The target is a DUF302 domain-containing protein from Bacillota. Its binding site spans several strands and the helices and loops around them, mixing hydrophobic side chains with charged ones.

Target sequence: MRAGMEKGAMAMFHYTVETTKSVEEAIAALGEALKEHRFGILWQLDLTETLRSKGLAMDRPYRVLEVCNPHEAKAAVDTAVEAGYFLPCKIVVYEDGGKTKIGLPKPPVLMDLVERPELRPIAERVEQALIQAIEAAK

The starting design was a 70-residue minibinder with three helices: GSSSSSQSFEDALDIFIEVYESGEYKNAEDFNKKLLKKIRQKIKSPEDRLRAIANAPVLVILFEVLNKSQ

The predicted pose of the binder on its target:
């Protein structure tokens, strides 16, 4: 359970890069880059708007993307059905310090919570594909 | 839409807001610990709890953005 989140240190649980693109430009570039790895964006949330509707103001864009490669998702669920509770993977695209950032919660860190070591190679393969897409998009 | 994934994010976000507005945290690590504790307290279904916990990394990143810009 605590490989990246609970084992005594606030270890880097996400992979994050900066870009000179706007949030909208970064999302568009990311959508194209993800296709090269057979990932699609299934869902987006405008978290800035959602927070405002709940009474918490935020004056900069923060978007949450759910991304999925169906073949990898099936492989994970076939290995352990509980993996489905952690799917699809998330990527965040947001403004911070006047710069756009693209962040990826690390799939192996999340999948370690299932406590099935067979999931780790799948999670690592997914992480590498998503990192490559993010680097291509930035 | 109202899939289990979408609802679990909404539940985790409501709890995030409660913890964030309490001001009772020292840093991002402490915030994460308090967030996870509150999720465990308020969400009784083990499956729903795991789904909500899966959103913690996104919410900790959000906390850092909100806390830094204040």
């Amino acid at each position: 359970m605590r490989a990246g989140m609970e084992k005594g240190a606030m270890a880097m649980f996400h992979y994050t890069v900066e870009t000179t693109k706007s949030v909208e430009e970064a999302i568009a570039a990311l959508g194209e880059a993800l296709k090269e790895h057979r990932f699609g964006i299934l869902w987006q949330l405008d978290l800035t708007e959602t927070l405002r509707s709940k009474g918490l103001a935020m004056d900069r864009p923060y978007r949450v993307l759910e991304v999925c490669n169906p073949h990898e998702a099936k492989a994970a669920v076939d290995t352990a059905v509980e993996a489905g509770y952690f799917l699809p993977c998330k990527i965040v695209v947001y403004e911070d310090g006047g710069k756009t950032k693209i962040g990826l919660p690390k799939p192996p860190v999340l999948m370690d919570l299932v406590e099935r070591p067979e999931l780790r190679p799948i999670a690592e393969r997914v992480e590498q594909a998503l990192i490559q897409a993010i680097e291509a998009a930035k | 839409g109202s899939s289990s994934s979408s609802q679990s994010f909404e539940d985790a976000l409501d709890i995030f807001i409660e913890v964030y507005e309490s001001g009772e945290y020292k840093n991002a690590e402490d915030f994460n610990k308090k967030l996870l504790k509150k999720i465990r307290q308020k969400i009784k279904s083990p499956e729903d709890r795991l789904r909500a916990i899966a959103n913690a990394p996104v919410l900790v990143i959000l906390f850092e953005v909100l806390n830094k810009s204040q």

All structures and outcomes here were computed, with no assay behind them. Each candidate introduced mutations into the current lead, the best binder design up to that point.

## Candidate 1: Glu10Asp + Leu62Ala + Ser69Asn

Binder Glu10, in helix 1, formed a salt bridge with target Lys54. Leu62, in helix 3, lay against target Leu47, Leu51, Met58 and Tyr62, while Ser69 in the tail grazed target Arg60.

Predicted engagement with the target intensified, and this variant became the current lead. Ala62 kept its packing and backbone hydrogen bond with target Tyr62, Asp10 only brushed target Lys54, and Asn69 had no lasting partner. A smaller residue may have let helix 3 settle better, though no mutation was tested alone.

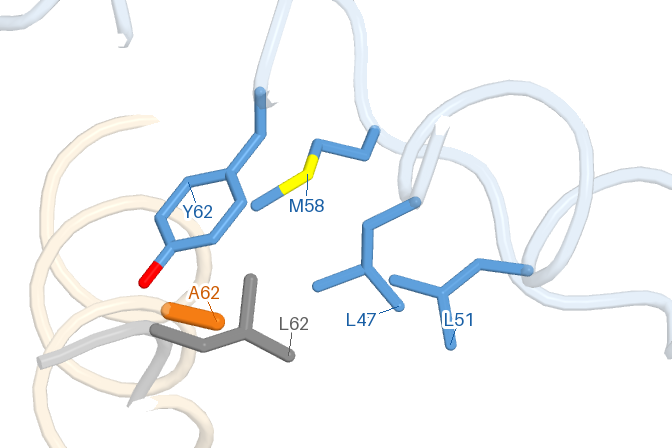
Leu62Ala, with the old side chain in gray, the new in orange, and target Leu47, Leu51, Met58 and Tyr62 in blue. Each close-up shows one of several predicted models, with close polar atoms joined by dashes; a bond that most other predictions lack is treated as absent in the text.

## Candidate 2: Val58Met

Binder Val58, in helix 3, sat on the target's strands at Val64, Lys90 and Val92 and made a backbone hydrogen bond to target Tyr62.

The binder bearing Val58Met was predicted to engage less tightly than the current lead. Methionine retained target Tyr62 and Val64 but lost Lys90 and Val92, suggesting that its flexible chain fitted this surface poorly.

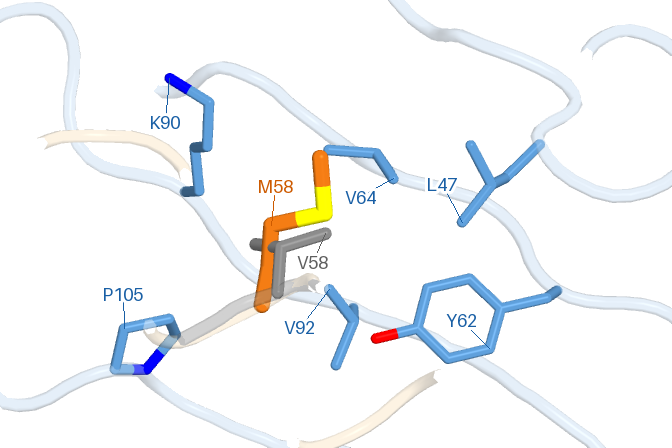
Val58Met beside target Tyr62, Val64, Lys90 and Val92.

## Candidate 3: Val58Phe

An aromatic ring replaced the same valine over target Val64, Lys90 and Val92.

Val58Phe was predicted to leave binding about unchanged, so valine stayed. The ring preserved those contacts and reached target Leu47, but binder Phe9 and Leu13 lost hold of that residue, perhaps cancelling the gain.

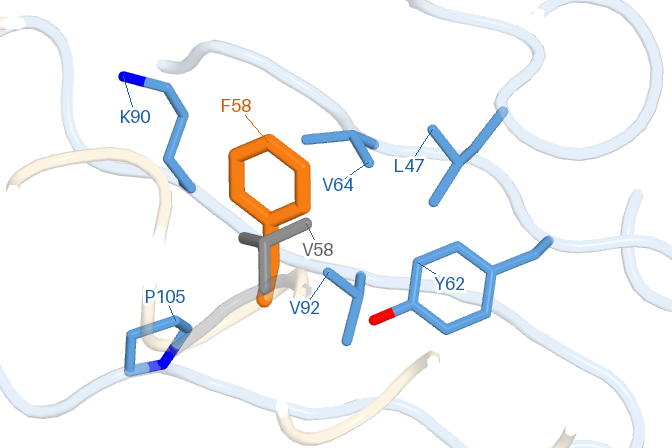
Val58Phe among target Leu47, Val64, Lys90 and Val92.

## Candidate 4: Asn32Phe

Binder Asn32, in helix 2, had no consistent contact with the target.

In the Asn32Phe variant, the modelled bond with the target was stronger, and the mutation was kept. Phe32 rested on target Phe13, while helix 3 picked up target Leu113 and Val114. The ring probably covered hydrophobic surface that the small, polar asparagine had left unused.

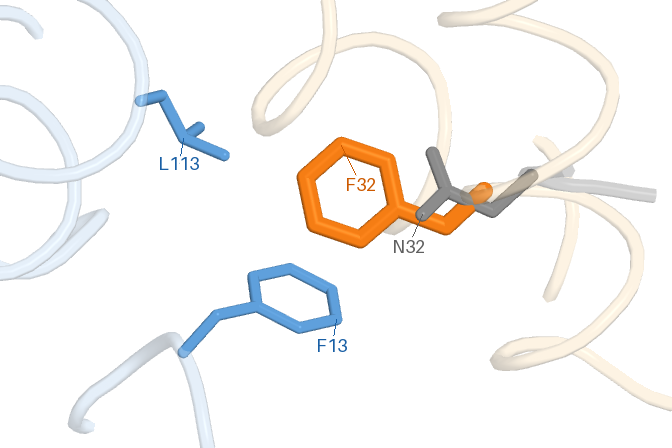
Asn32Phe with target Phe13 and Leu113.

## Candidate 5: Ser3Ile + Leu13Val

Binder Ser3, in the opening loop, had no regular partner, while Leu13 in helix 1 touched target Leu51 and Lys54.

Carrying both mutations, the predicted complex appeared more stable, making this the current lead. Ile3 remained free, Val13 met target Leu47, Thr50 and Lys54, and binder Phe9 gained target Thr50 and Val64. Helix 1 may have seated more snugly, although the mutations were not separated.

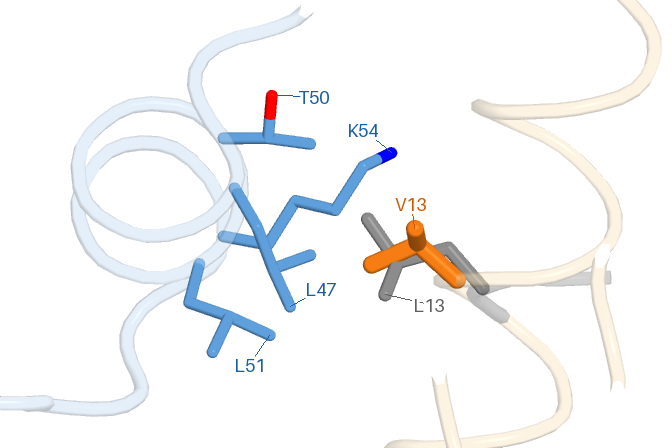
Leu13Val near target Leu47, Thr50, Leu51 and Lys54.

## Candidate 6: Ile17Val

Binder Ile17, in helix 1, leaned on target Leu51 and Lys54.

The variant's computed engagement remained steady, and isoleucine stayed. The shorter valine touched only target Lys54, so this position's contact with target Leu51 seemed dispensable.

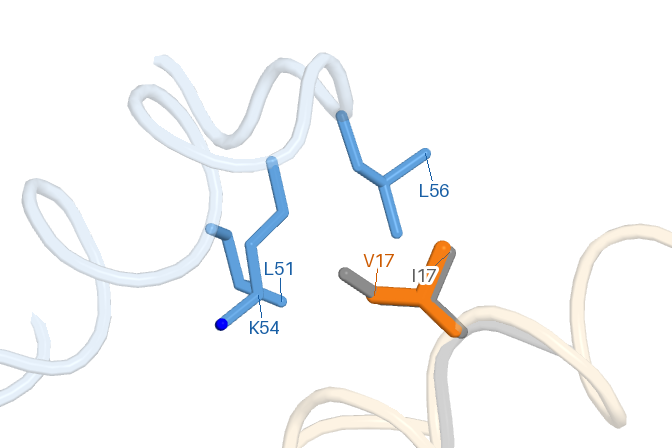
Ile17Val alongside target Leu51, Lys54 and Leu56.

## Candidate 7: Ser4Phe + Val13Glu + Leu66Tyr

Binder Ser4 was an unengaged loop residue, Val13 touched target Leu47, Thr50 and Lys54, and Leu66 in helix 3 met target Met58.

This binder was expected to engage less tightly than the current lead. Yet Phe4 found a patch around target Leu87, Glu13 formed a salt bridge with target Lys54, and Tyr66 hydrogen-bonded to target Thr48. Placing a charge against target Leu47, together with binder Phe9 losing target Leu47 and Thr50, may have outweighed those additions.

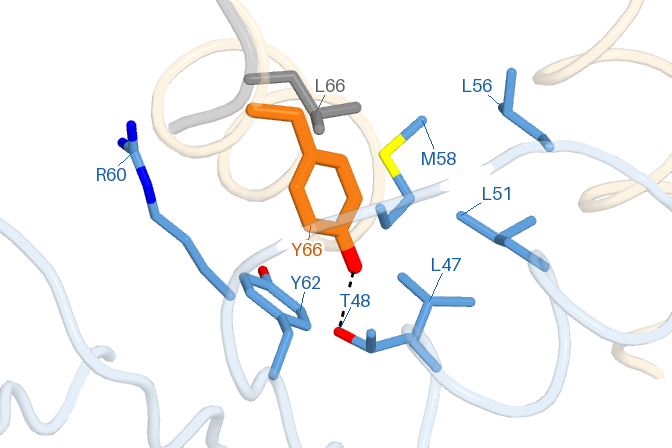
Leu66Tyr with target Thr48, Leu51 and Met58.

## Candidate 8: Asp10Glu + Val13Phe + Leu50Arg

Binder Asp10 by now formed a salt bridge with target Lys54, which Val13 also touched. Leu50, in helix 3, nestled among target Glu82, Tyr85, Phe86 and Val114.

Against the current lead, the trio was predicted to make a far poorer binder. Glu10 lost the bridge, and binder Phe13 added target Leu51 as its neighbours shed contacts. Arg50 hydrogen-bonded to the backbone of target Val114 but left Glu82 and Tyr85 and approached target Arg116. Crowding and charge repulsion could both have contributed.

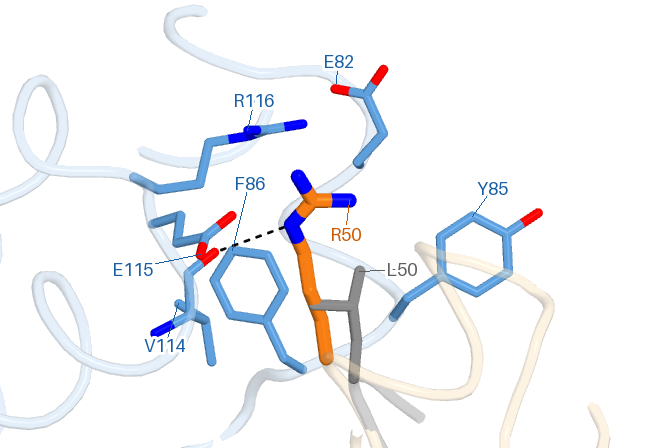
Leu50Arg near target Tyr85, Phe86, Val114 and Arg116.

## Candidate 9: Pro57Tyr + Lys68Tyr

Binder Pro57, in helix 3, fitted against target Phe13 and Pro105, while Lys68 in the tail had no persistent contact.

The modelled association was far weaker than in the current lead. Tyr57 exchanged target Pro105 for Val109, Leu110 and Leu113, and Tyr68 reached target Arg60. Helix 1 lost contacts too, hinting that replacing the compact, rigid proline shifted the binder, though the tail mutation may share responsibility.

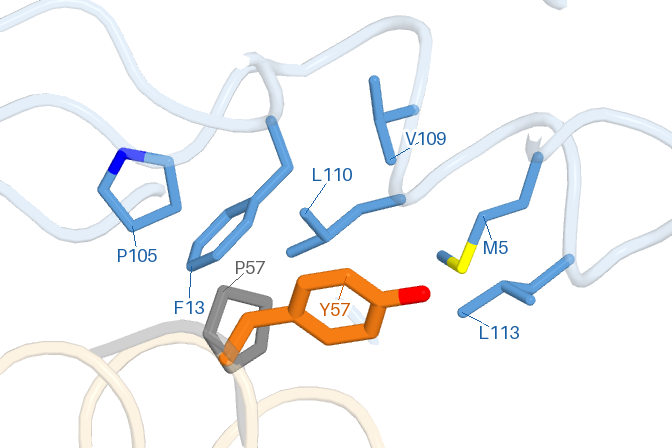
Pro57Tyr among target Phe13, Pro105, Val109, Leu110 and Leu113.

## Candidate 10: Ser6Tyr + Val13Tyr + Val58Met

In helix 1, binder Ser6 skimmed target Leu45, and Val13 met target Leu47, Thr50 and Lys54. Val58 lay on the target's strands.

With these mutations, the computed complex appeared far less stable. Tyr6 found no partner, and Tyr13 reached target Leu45, possibly displacing binder Phe9, which lost that contact and others. Met58 gave up target Lys90, Val92 and Pro105, echoing its earlier behaviour.

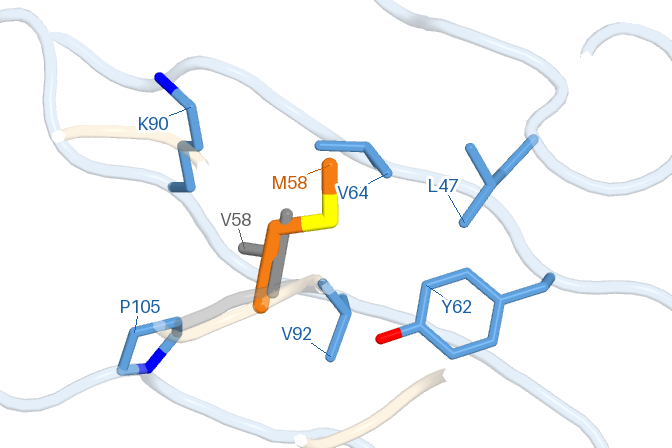
Val58Met with target Val64, Lys90, Val92 and Pro105.

## Candidate 11: Phe9Gln

Binder Phe9, in helix 1, covered target Leu45, Leu47, Thr50 and Val64.

Predicted engagement held steady, and the current lead stood. Gln9 touched only target Trp43. The contacts do not explain why losing so much packing cost so little.

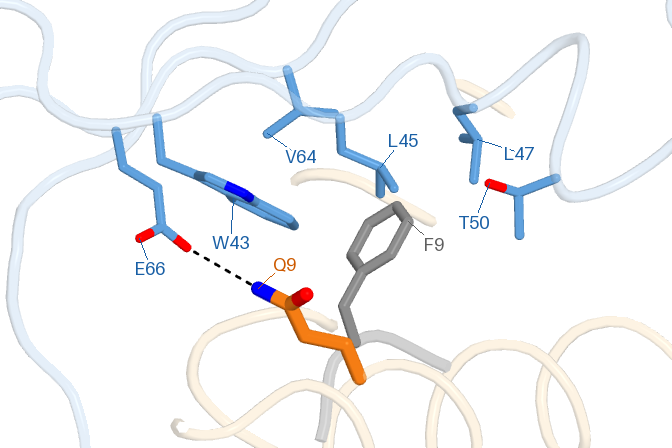
Phe9Gln beside target Trp43, Leu45, Leu47, Thr50 and Val64.

## Candidate 12: Arg40Glu

Binder Arg40, in helix 2, donated a hydrogen bond to the backbone of target Leu113.

The binder bearing Arg40Glu was predicted to engage about as tightly as the current lead and was not adopted. Glu40 made no lasting contact, suggesting that the hydrogen bond mattered little.

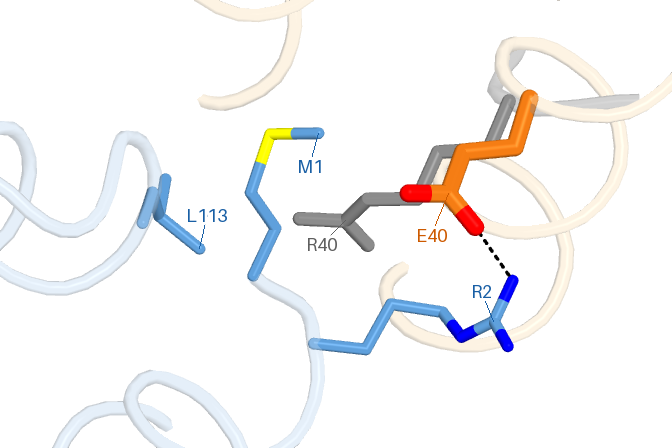
Arg40Glu near target Met1, Arg2 and Leu113.

## Candidate 13: Phe32Met

Binder Phe32 lay against target Phe13 and Leu113.

Phe32Met was predicted to leave affinity essentially unchanged, and phenylalanine stayed. Met32 still touched target Phe13, and binder Glu64 gained a hydrogen bond to target His14. Hydrophobic contact here apparently did not require a ring.

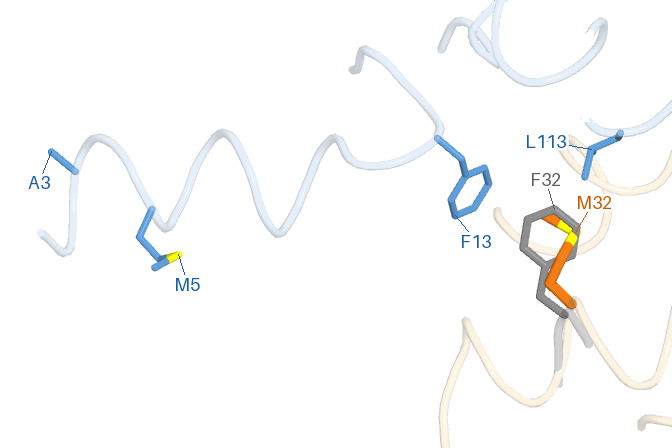
Phe32Met with target Phe13 and Leu113.

## Candidate 14: Ala28Arg + Val65Leu

Binder Ala28, in helix 2, touched target Met10. Val65, in helix 3, sat among target Met58, Arg60, Tyr94 and Asp96.

The modelled bond was about as strong as in the current lead, and neither mutation was kept. Arg28 hydrogen-bonded to the target backbone at Met10 and Ala11 and touched target Phe13, while Leu65 lost target Tyr94. The effects may have been small or offsetting.

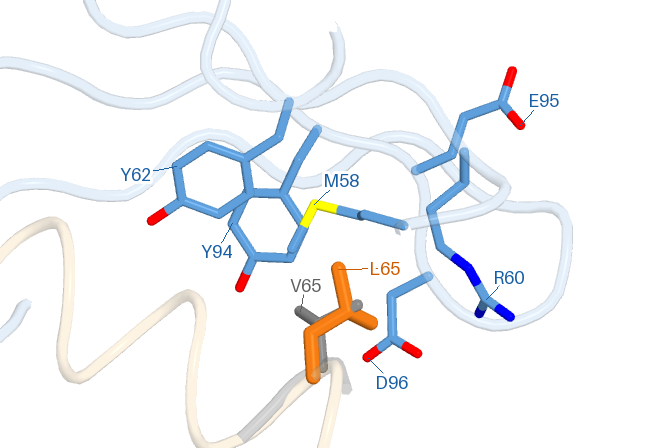
Val65Leu among target Met58, Arg60, Tyr94 and Asp96.

## Candidate 15: Glu29Phe

Binder Glu29, in helix 2, rested on target Met5.

Carrying Glu29Phe, the predicted complex appeared about as stable as the current lead, which stayed. The ring met target Glu6, Ala9 and Met10 instead, apparently an even trade near the target's N-terminus.

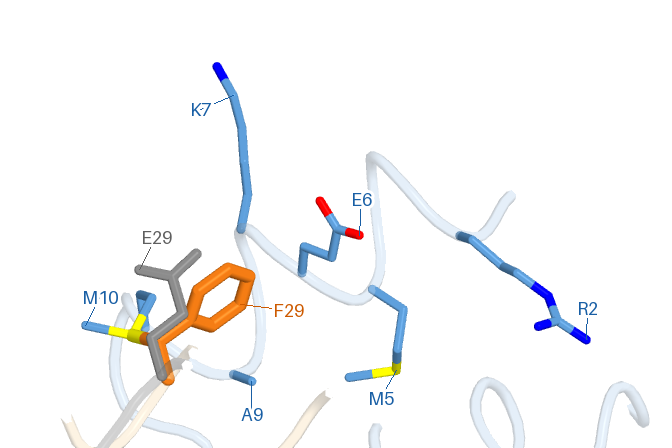
Glu29Phe alongside target Met5, Glu6, Ala9 and Met10.

## Candidate 16: Val65Asp

Binder Val65 offered an uncharged surface to target Met58, Arg60, Tyr94 and Asp96.

The Val65Asp variant's predicted engagement faded. Asp65 formed a salt bridge with target Arg60, but lost target Met58 and sat close to target Asp96. Repulsion and reduced hydrophobic packing probably cost more than the bridge supplied.

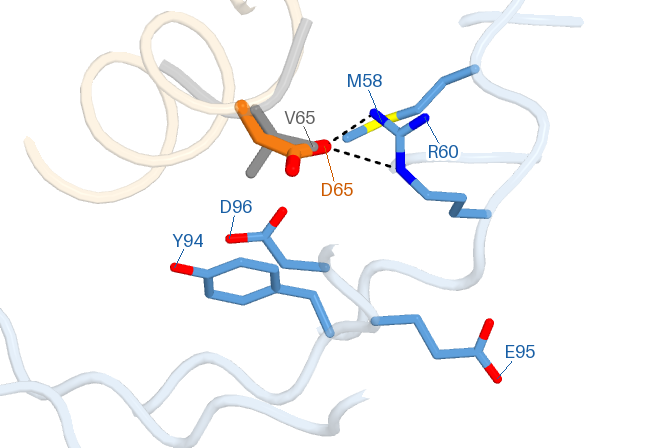
Val65Asp beside target Met58, Arg60, Tyr94 and Asp96.

## Candidate 17: Asp14Gly + Phe32Trp + Leu50Phe

Binder Asp14, in helix 1, made a salt bridge with target Lys54. Phe32 touched target Phe13 and Leu113, and Leu50 met target Glu82, Tyr85, Phe86 and Val114.

This binder was expected to engage less tightly than the current lead. Gly14 lost the bridge, Trp32 held only target Phe13, and Phe50 kept only target Tyr85 and Phe86. Glycine may have loosened the helix, or the larger rings may have fitted poorly.

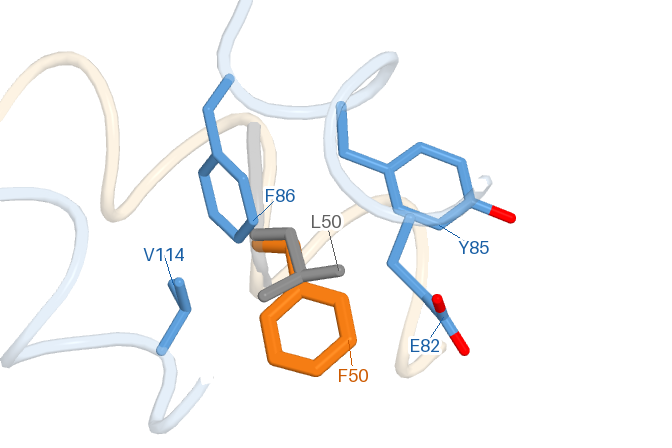
Leu50Phe with target Glu82, Tyr85, Phe86 and Val114.

## Candidate 18: Glu29Asn

A shorter, neutral side chain replaced binder Glu29, which touched target Met5.

Glu29Asn was predicted to leave binding much the same and was not retained. Asn29 met target Met10 and Ala11, hydrogen-bonding to the latter's backbone. This position again seemed able to swap partners freely.

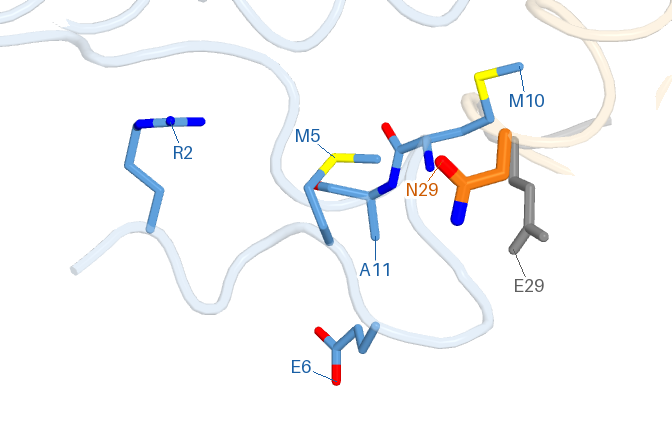
Glu29Asn near target Met5, Met10 and Ala11.

## The final design

The best design overall was candidate 5: GSISSSQSFDDAVDIFIEVYESGEYKNAEDFFKKLLKKIRQKIKSPEDRLRAIANAPVLVIAFEVLNKNQ

It carried Ser3Ile + Glu10Asp + Leu13Val + Asn32Phe + Leu62Ala + Ser69Asn. Its predicted binding was far better than the starting design's, and its interface was modelled with confidence.

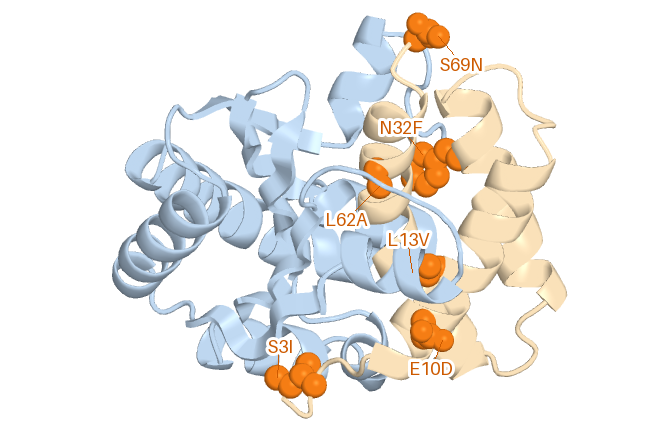
The final complex, with the target in pale blue, the binder in pale orange and mutated side chains as orange spheres.

## What this target wants

The predictions favor a largely hydrophobic helix 3 at the heart of the interface. Binder Leu50 sat against target Tyr85 and Phe86, Pro57 against target Phe13 and Pro105, and Val58, Ile61 and Val65 across the target's strands. Position 58 accepted valine or phenylalanine, both of which reached target Lys90 and Val92, whereas methionine fell short.

On the other helices, they favor phenylalanine or methionine at binder position 32 to cover target Phe13. Small residues, Val13 in helix 1 and Ala62 in helix 3, featured in improved combinations, and binder Asp10 and Asp14 paired with target Lys54. Binder positions 9, 17, 29 and 40 tolerated the substitutions tried.

The predictions argue against methionine at binder position 58 and aspartate at 65. Bulky or charged residues at 13, arginine or phenylalanine at 50, and tyrosine at 57 also deserve caution, although they were tested only alongside other mutations.